The starting design was a 64-residue minibinder of three helices, with its second helix laid against the target, an SCP2 sterol-binding domain-containing protein from Streptomyces.

Target sequence: MTDVDTGYARLATLIRATPDSGLNAALAAGPGGLDTALDTVFAHMASLVDPDRVKGEKGVFQYEITTDEGVKSRWLRVENDTCVAGRGTDDGADITIGIRLADLARLATGQLSGQRAFVTGRMKLKGNAMFGLKLGQWFRRD

Starting binder: NAAAEKMKKRMLAIAEEMEDPENREFVKWYVNRFYEALENGEDPDNAITEEDAEAFIEEIKKKQ

Structure prediction before any mutation:
Amino acid sequence: MTDVDTGYARLATLIRATPDSGLNAALAAGPGGLDTALDTVFAHMASLVDPDRVKGEKGVFQYEITTDEGVKSRWLRVENDTCVAGRGTDDGADITIGIRLADLARLATGQLSGQRAFVTGRMKLKGNAMFGLKLGQWFRRD
Amino acid sequence: NAAAEKMKKRMLAIAEEMEDPENREFVKWYVNRFYEALENGEDPDNAITEEDAEAFIEEIKKKQ
């Protein structure tokens, strides 16, 4: 195991052990606060991209995450057979996903499916809604 | 079942307000398919495949 893997593994354990109502406080209480926790979650999400599935593809998924500290902006950018995560707003976003912190955390750990999040109103989509399918196509949980 | 029907109607209403016709038709199809699977006792997470969704997108684009 590398030091890079232990950061997300600790967060995933914490997320699975914490009810939705406690996730804002629990993630904010960790080292580096909520922003560091989100960096770790998004780095993990980016690491799930399948290079073979994104060959020759590009696109940007913007996230607007509702938290107790306000809305946090993050993006995933697929380009050059890889995926990079970043803070802030990417003006070139193909789709913007509005979501509560707890629901994002459940998506990241696999406790909530993207389909269910969308059709139960937990995920608010702006932009190219059909591009949202790429999240299921390009990112793996193998 | 009343709660599921209420949520379906809410999601379809959200879809109807979308300005882009292709987005609107795709989201309406997706929501209807998901709740149809739920109503039939299927696992909705497995009822909509990525292949089915892509086929519907291509059908939408032919009509637009």
């Amino acid at each position: 195991m590398t030091d890079v893997d232990t950061g997300y593994a600790r967060l995933a354990t914490l997320i699975r052990a914490t009810p939705d109502s406690g996730l804002n406080a629990a993630l904010a209480a960790g080292p580096g606060g909520l922003d560091t926790a989100l960096d770790t979650v998004f780095a993990h999400m980016a690491s799930l991209v399948d290079p073979d599935r994104v060959k020759g593809e590009k696109g940007v998924f913007q996230y607007e995450i509702t938290t107790d500290e306000g809305v946090k902006s993050r993006w995933l950018r697929v380009e050059n057979d890889t995926c990079v995560a970043g803070r802030g707003t990417d003006d070139g976003a193909d789709i913007t996903i509005g979501i509560r912190l707890a629901d994002l955390a459940r998506l990241a750990t696999g406790q909530l499916s993207g389909q269910r999040a969308f059709v139960t109103g937990r995920m608010k989509l702006k932009g190219n809604a059909m591009f949202g399918l790429k999240l299921g196509q390009w990112f793996r949980r193998d | 079942n009343a709660a599921a029907e209420k949520m379906k109607k809410r999601m379809l209403a959200i879809a109807e307000e979308m300005e882009d016709p292709e987005n609107r038709e795709f989201v309406k199809w997706y929501v209807n398919r998901f709740y149809e699977a739920l109503e039939n006792g299927e696992d909705p997470d497995n009822a909509i495949t990525e292949e089915d969704a892509e086929a519907f997108i291509e059908e939408i684009k032919k009509k637009q």

All structures and binding outcomes here were computed, and none was measured.

On the binder's helix 2, Val27, Tyr30, Phe34 and Tyr35 gathered around target Phe118 and Val119, Phe26 rested on target Ala129, Met130 and Leu133, and Asn23 hydrogen-bonded to the target backbone at Gly127 and Ala129. Helices 1 and 3 added contacts, and Asp45, in a binder loop, formed a salt bridge with target Arg116. Each trial mutated the best design so far, called the parent.

## Trial 1: positions 35 and 61

With tyrosine 35 changed to phenylalanine and lysine 61 to alanine, predicted binding weakened. The variant could not be placed reliably. Phenylalanine lacks the hydroxyl that presumably bonded Tyr35 to the backbone of target Val119, a plausible cost, whereas Lys61 in helix 3 had made no consistent contact.

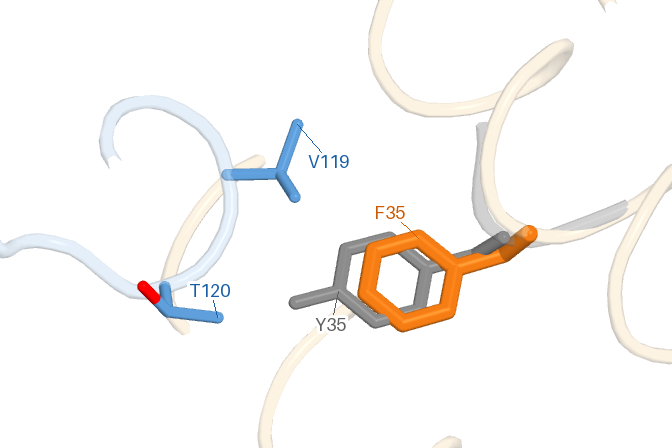
Tyrosine 35 to phenylalanine beside target Val119 and Thr120, with the old side chain gray, the new orange and target residues blue. Dashes in these pictures mark polar contacts in a single prediction; the text goes by what most predictions agree on, which may be fewer bonds.

## Trial 2: positions 23 and 35

Mutating asparagine 23 to methionine and tyrosine 35 to histidine rendered the binder far less potent in the prediction. No dependable arrangement emerged. Both original residues had hydrogen-bonded to the target backbone, which methionine's nonpolar chain is ill suited to do and the shorter histidine may not have reached.

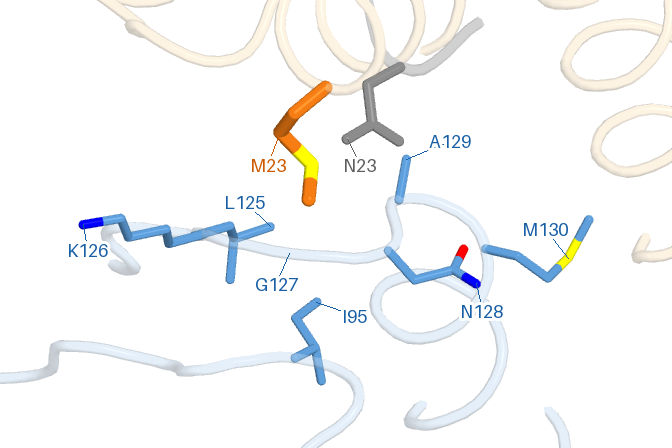
Asparagine 23 to methionine near target Gly127, Asn128 and Ala129.

## Trial 3: positions 23 and 26

Changing asparagine 23 to serine and phenylalanine 26 to leucine greatly decreased predicted affinity. The binder's placement became uncertain. Two smaller side chains may have left the surface around target Ala129 poorly covered, but their effects could not be separated.

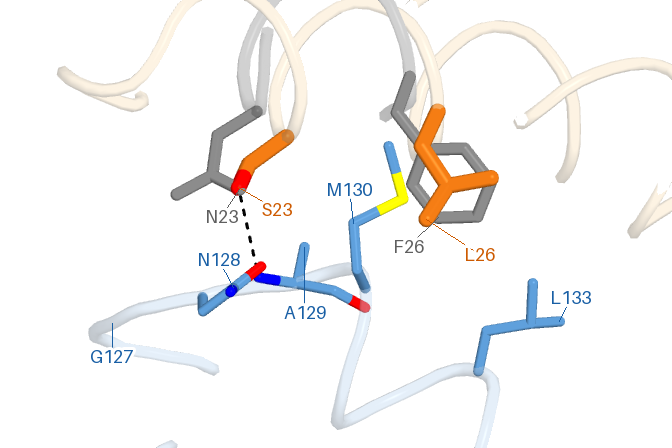
Asparagine 23 to serine and phenylalanine 26 to leucine near target Ala129, Met130 and Leu133.

## Trial 4: positions 26 and 30

The model suggested that phenylalanine 26 to tyrosine, with tyrosine 30 to phenylalanine, left affinity higher than before. Tyr26 kept target Ala129 and Met130 but left Leu133, while Phe30 retained target Gln115, Phe118 and Val119. Burying an unpaired hydroxyl is costly, so removing one at position 30 may have suited that largely hydrophobic patch. Both mutations were carried forward.

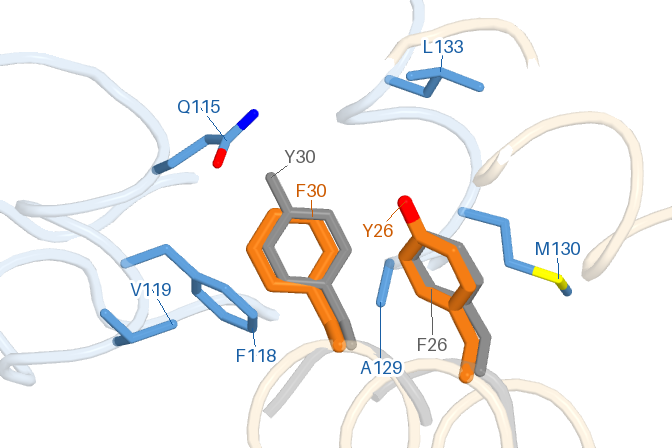
Tyrosine 30 to phenylalanine and phenylalanine 26 to tyrosine near target Phe118, Val119 and Met130.

## Trial 5: positions 23 and 45

For the variant taking both asparagine 23 and aspartate 45 to glutamate, computed binding strength shrank sharply. No convincing complex formed. Glutamate cannot donate hydrogen bonds as asparagine does, and at position 45 its extra length may have disturbed the pairing with target Ser113 and Arg116.

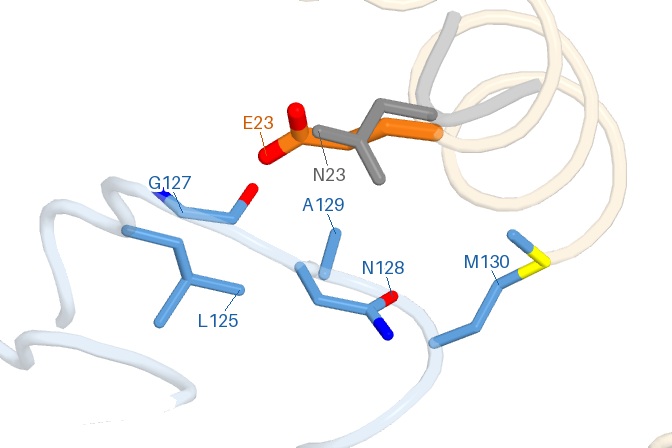
Asparagine 23 to glutamate, overlaid on the parent's pose, near target Gly127 and Ala129.

## Trial 6: positions 11 and 60

Mutating methionine 11 to serine and isoleucine 60 to phenylalanine made for a weaker predicted binder. On helix 1, Ser11 traded packing against target Val119 and Gly121 for a hydrogen bond to the Val119 backbone. Binder Tyr35 lost its hold on that valine, and binder Met7 left target Thr120. Phe60 found no steady partner. The new bond apparently did not repay these losses.

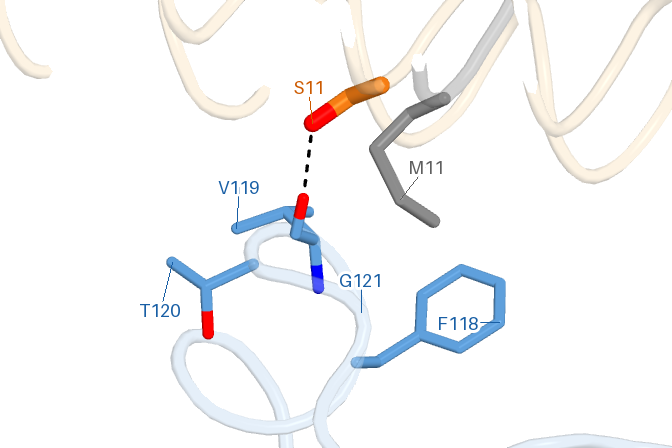
Methionine 11 to serine near target Val119, Thr120 and Gly121.

## Trial 7: positions 30 and 54

Introducing phenylalanine 30 to histidine and glutamate 54 to tyrosine cut predicted affinity severely. The binding geometry was unresolved. Polar histidine probably suited target Phe118 and Val119 poorly, although replacing Glu54 also removed helix 3's hydrogen-bonding carboxylate from beside target Gln137.

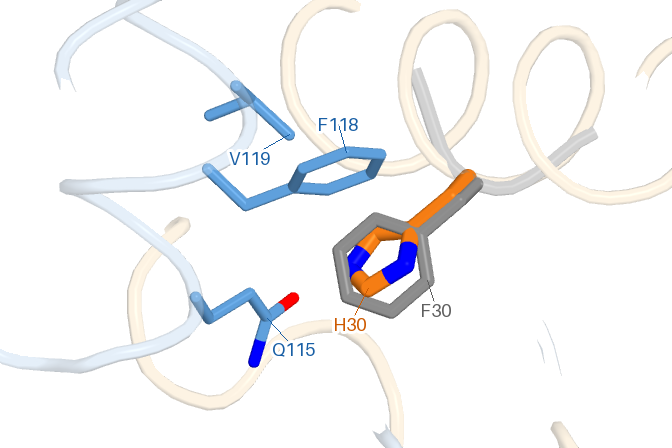
Phenylalanine 30 to histidine near target Gln115, Phe118 and Val119.

## Trial 8: positions 27, 30 and 45

The model put affinity far lower after valine 27 to arginine, phenylalanine 30 to tyrosine and aspartate 45 to glutamate. It offered no trustworthy placement. Tyr30 had been tolerated at the start, so likelier culprits were the charge introduced where Val27 had touched target Phe118, or the lengthened loop residue.

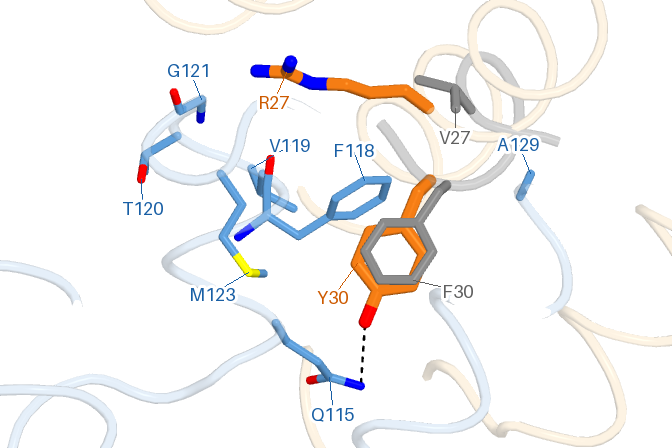
Phenylalanine 30 to tyrosine and valine 27 to arginine near target Phe118 and Val119.

## Trial 9: positions 22, 27 and 48

With glutamate 22 changed to arginine, valine 27 to leucine and isoleucine 48 to valine, predicted binding strength grew. Leu27 kept target Phe118 and also reached Ala129, while binder Asn23 gained a bond to the backbone of target Met130. Arg22 and Val48 preserved their predecessors' contacts with target Met130 and Gln115, respectively. Fuller packing by leucine was a plausible, unisolated explanation. All three mutations entered the parent.

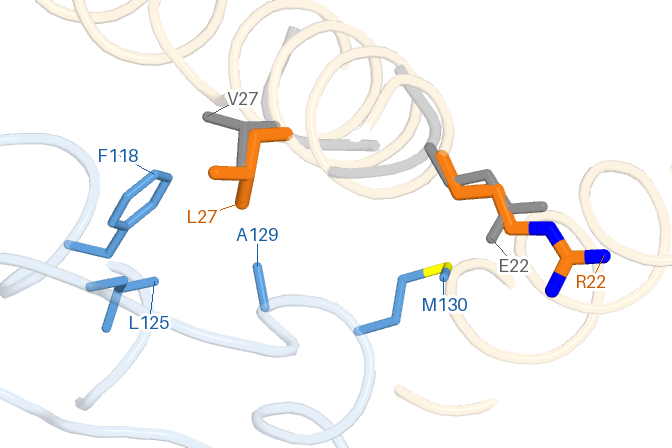
Valine 27 to leucine and glutamate 22 to arginine near target Phe118, Ala129 and Met130.

## Trial 10: positions 27 and 57

Mutating leucine 27 to phenylalanine and isoleucine 57 to valine rendered the modelled binder much less potent. Its position on the target became doubtful. The ring may have fitted awkwardly by target Phe118 and Ala129, or the smaller valine may have loosened helix 3 from target Met130 and Leu133.

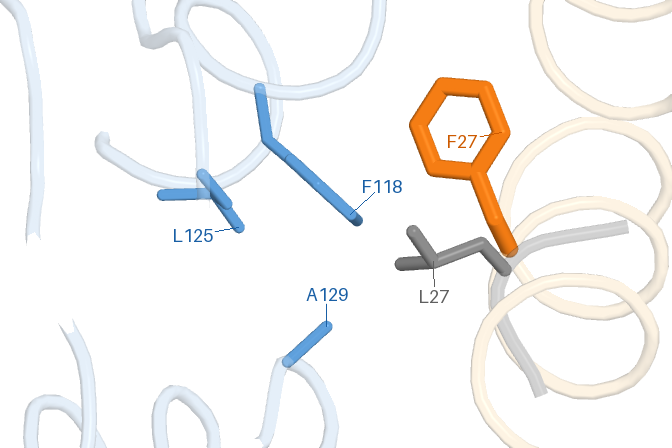
Leucine 27 to phenylalanine near target Phe118, Leu125 and Ala129.

## Trial 11: positions 14 and 34

Introducing isoleucine 14 to arginine and phenylalanine 34 to tryptophan increased predicted affinity. Trp34 kept target Val119 and added packing and a hydrogen bond with Gln115, as its larger ring and NH group allow. On helix 1, Arg14 reached target Lys124 despite their like charges, where isoleucine had lacked a regular partner. Either gain could have helped, and both mutations were kept.

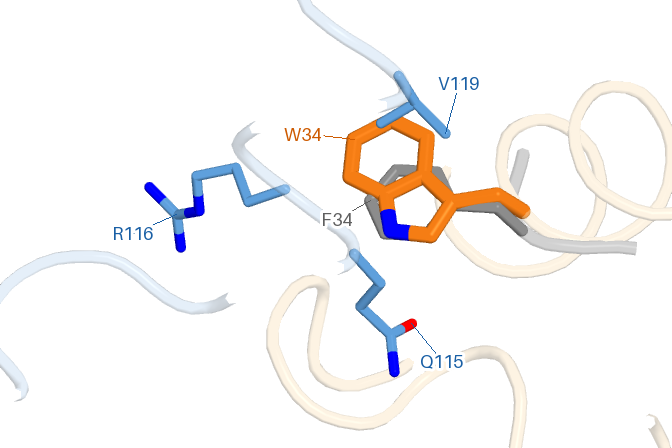
Phenylalanine 34 to tryptophan near target Gln115, Arg116 and Val119.

## Trial 12: positions 26 and 34

The model suggested that tyrosine 26 to methionine, with tryptophan 34 to leucine, left affinity far lower. No clear binding mode remained. The two rings had covered target Ala129 and Met130 at one end and Gln115 and Val119 at the other, and aliphatic chains probably could not replace their broad surfaces.

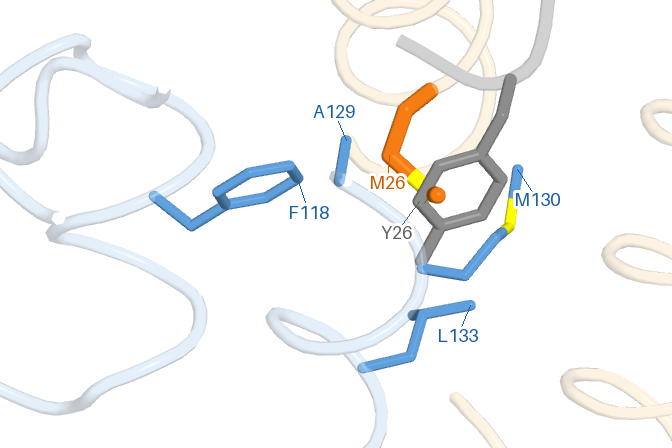
Tyrosine 26 to methionine near target Ala129 and Met130.

## Trial 13: positions 18, 23 and 50

For the variant with methionine 18 to phenylalanine, asparagine 23 to tyrosine and glutamate 50 to tryptophan, expected binding strength fell steeply. The complex could not be modelled with confidence. Rings at loop position 18 and at 23 may have crowded target Gly127 and Ala129, and tryptophan could not keep Glu50's salt bridge to target Arg141.

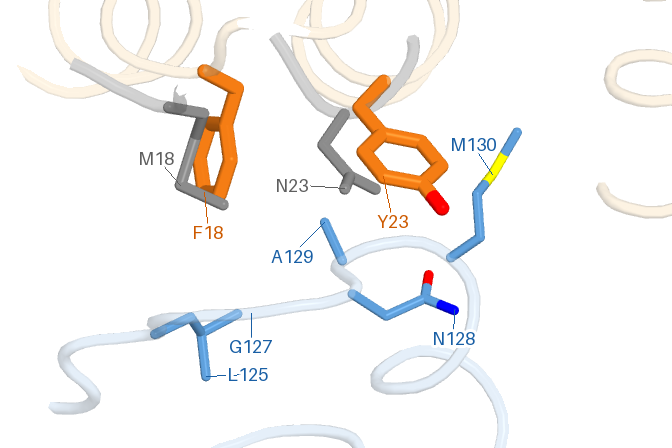
Asparagine 23 to tyrosine and methionine 18 to phenylalanine near target Leu125, Gly127 and Ala129.

## Trial 14: positions 11 and 27

Mutating methionine 11 to arginine and leucine 27 to tyrosine rendered the binder more potent in the prediction. Tyr27 left target Ala129 but lay against Phe118 and Val119 and hydrogen-bonded to the latter's backbone. Arg11 kept target Val119, exchanging Phe118 and Gly121 for Thr120. A ring could therefore fit at 27, perhaps helped by the hydroxyl missing in trial 10. Both mutations passed into the parent.

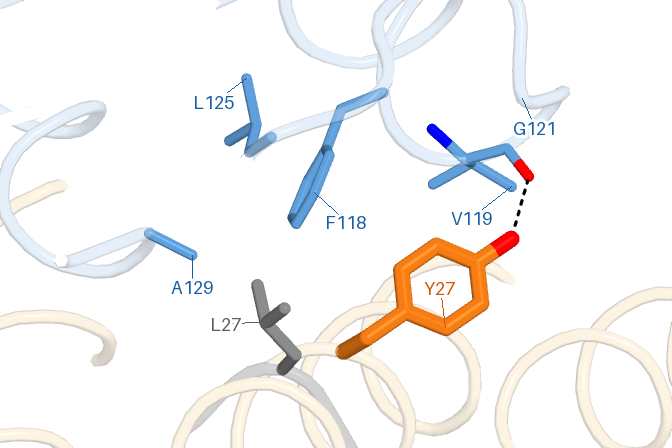
Leucine 27 to tyrosine near target Phe118, Val119 and Ala129.

## Trial 15: positions 23 and 27

Changing asparagine 23 to serine and tyrosine 27 to leucine decreased computed affinity. Ser23 preserved the bonds to target Gly127 and Ala129. Leu27 touched target Phe118, Leu125 and Ala129 but gave up Val119 and its backbone bond, which seemed the likelier cost.

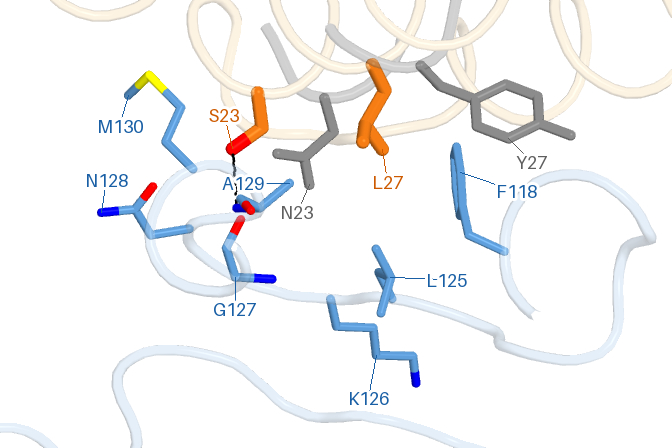
Asparagine 23 to serine and tyrosine 27 to leucine near target Phe118, Gly127 and Ala129.

## Trial 16: positions 11 and 27

According to the model, arginine 11 to glutamine, with tyrosine 27 to leucine, left affinity lower than before. Gln11 kept target Val119 but lost Thr120, and Leu27 again lacked the backbone bond. As in trial 15, binder Tyr26 slipped off target Phe118. Together these trials pointed to Tyr27 as valuable, though neither changed it alone.

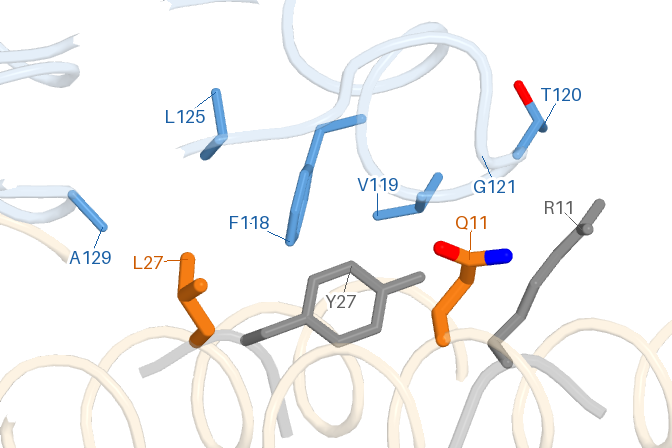
Tyrosine 27 to leucine and arginine 11 to glutamine near target Phe118, Val119 and Thr120.

## The final design

The best design came from trial 14 and was predicted to bind far better than the start. It carried Arg11, Arg14, Arg22, Tyr26, Tyr27, Phe30, Trp34 and Val48.

Final binder: NAAAEKMKKRRLARAEEMEDPRNREYYKWFVNRWYEALENGEDPDNAVTEEDAEAFIEEIKKKQ

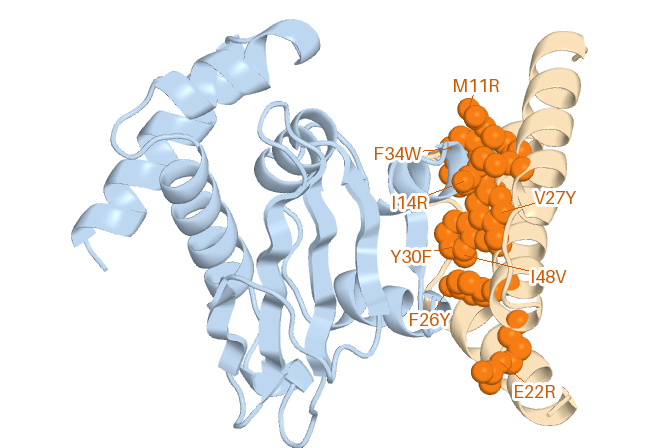
The whole final complex, with the target pale blue, the binder pale orange and side chains that differ from the start as orange spheres.

The predictions favored an aromatic face on binder helix 2 over target Phe118, Val119, Ala129 and Met130: tyrosine at 26, a backbone-bonding tyrosine at 27, phenylalanine at 30 and tryptophan at 34. Beside these rings, they favored a compact hydrogen-bonding residue at 23, with asparagine the best supported. Around this core, the confidently modelled final interface used a long side chain at 11, Asp45 against target Ser113 and Arg116, Glu54 against target Gln137, and hydrophobic Ile57 over target Met130 and Leu133.

Since every trial combined mutations, the cautions are inferences. The predictions disfavored designs with bulky or charged residues at 23, aliphatic replacements at 26 and 34, histidine at 30, arginine at 27, or glutamate in place of the shorter aspartate at 45.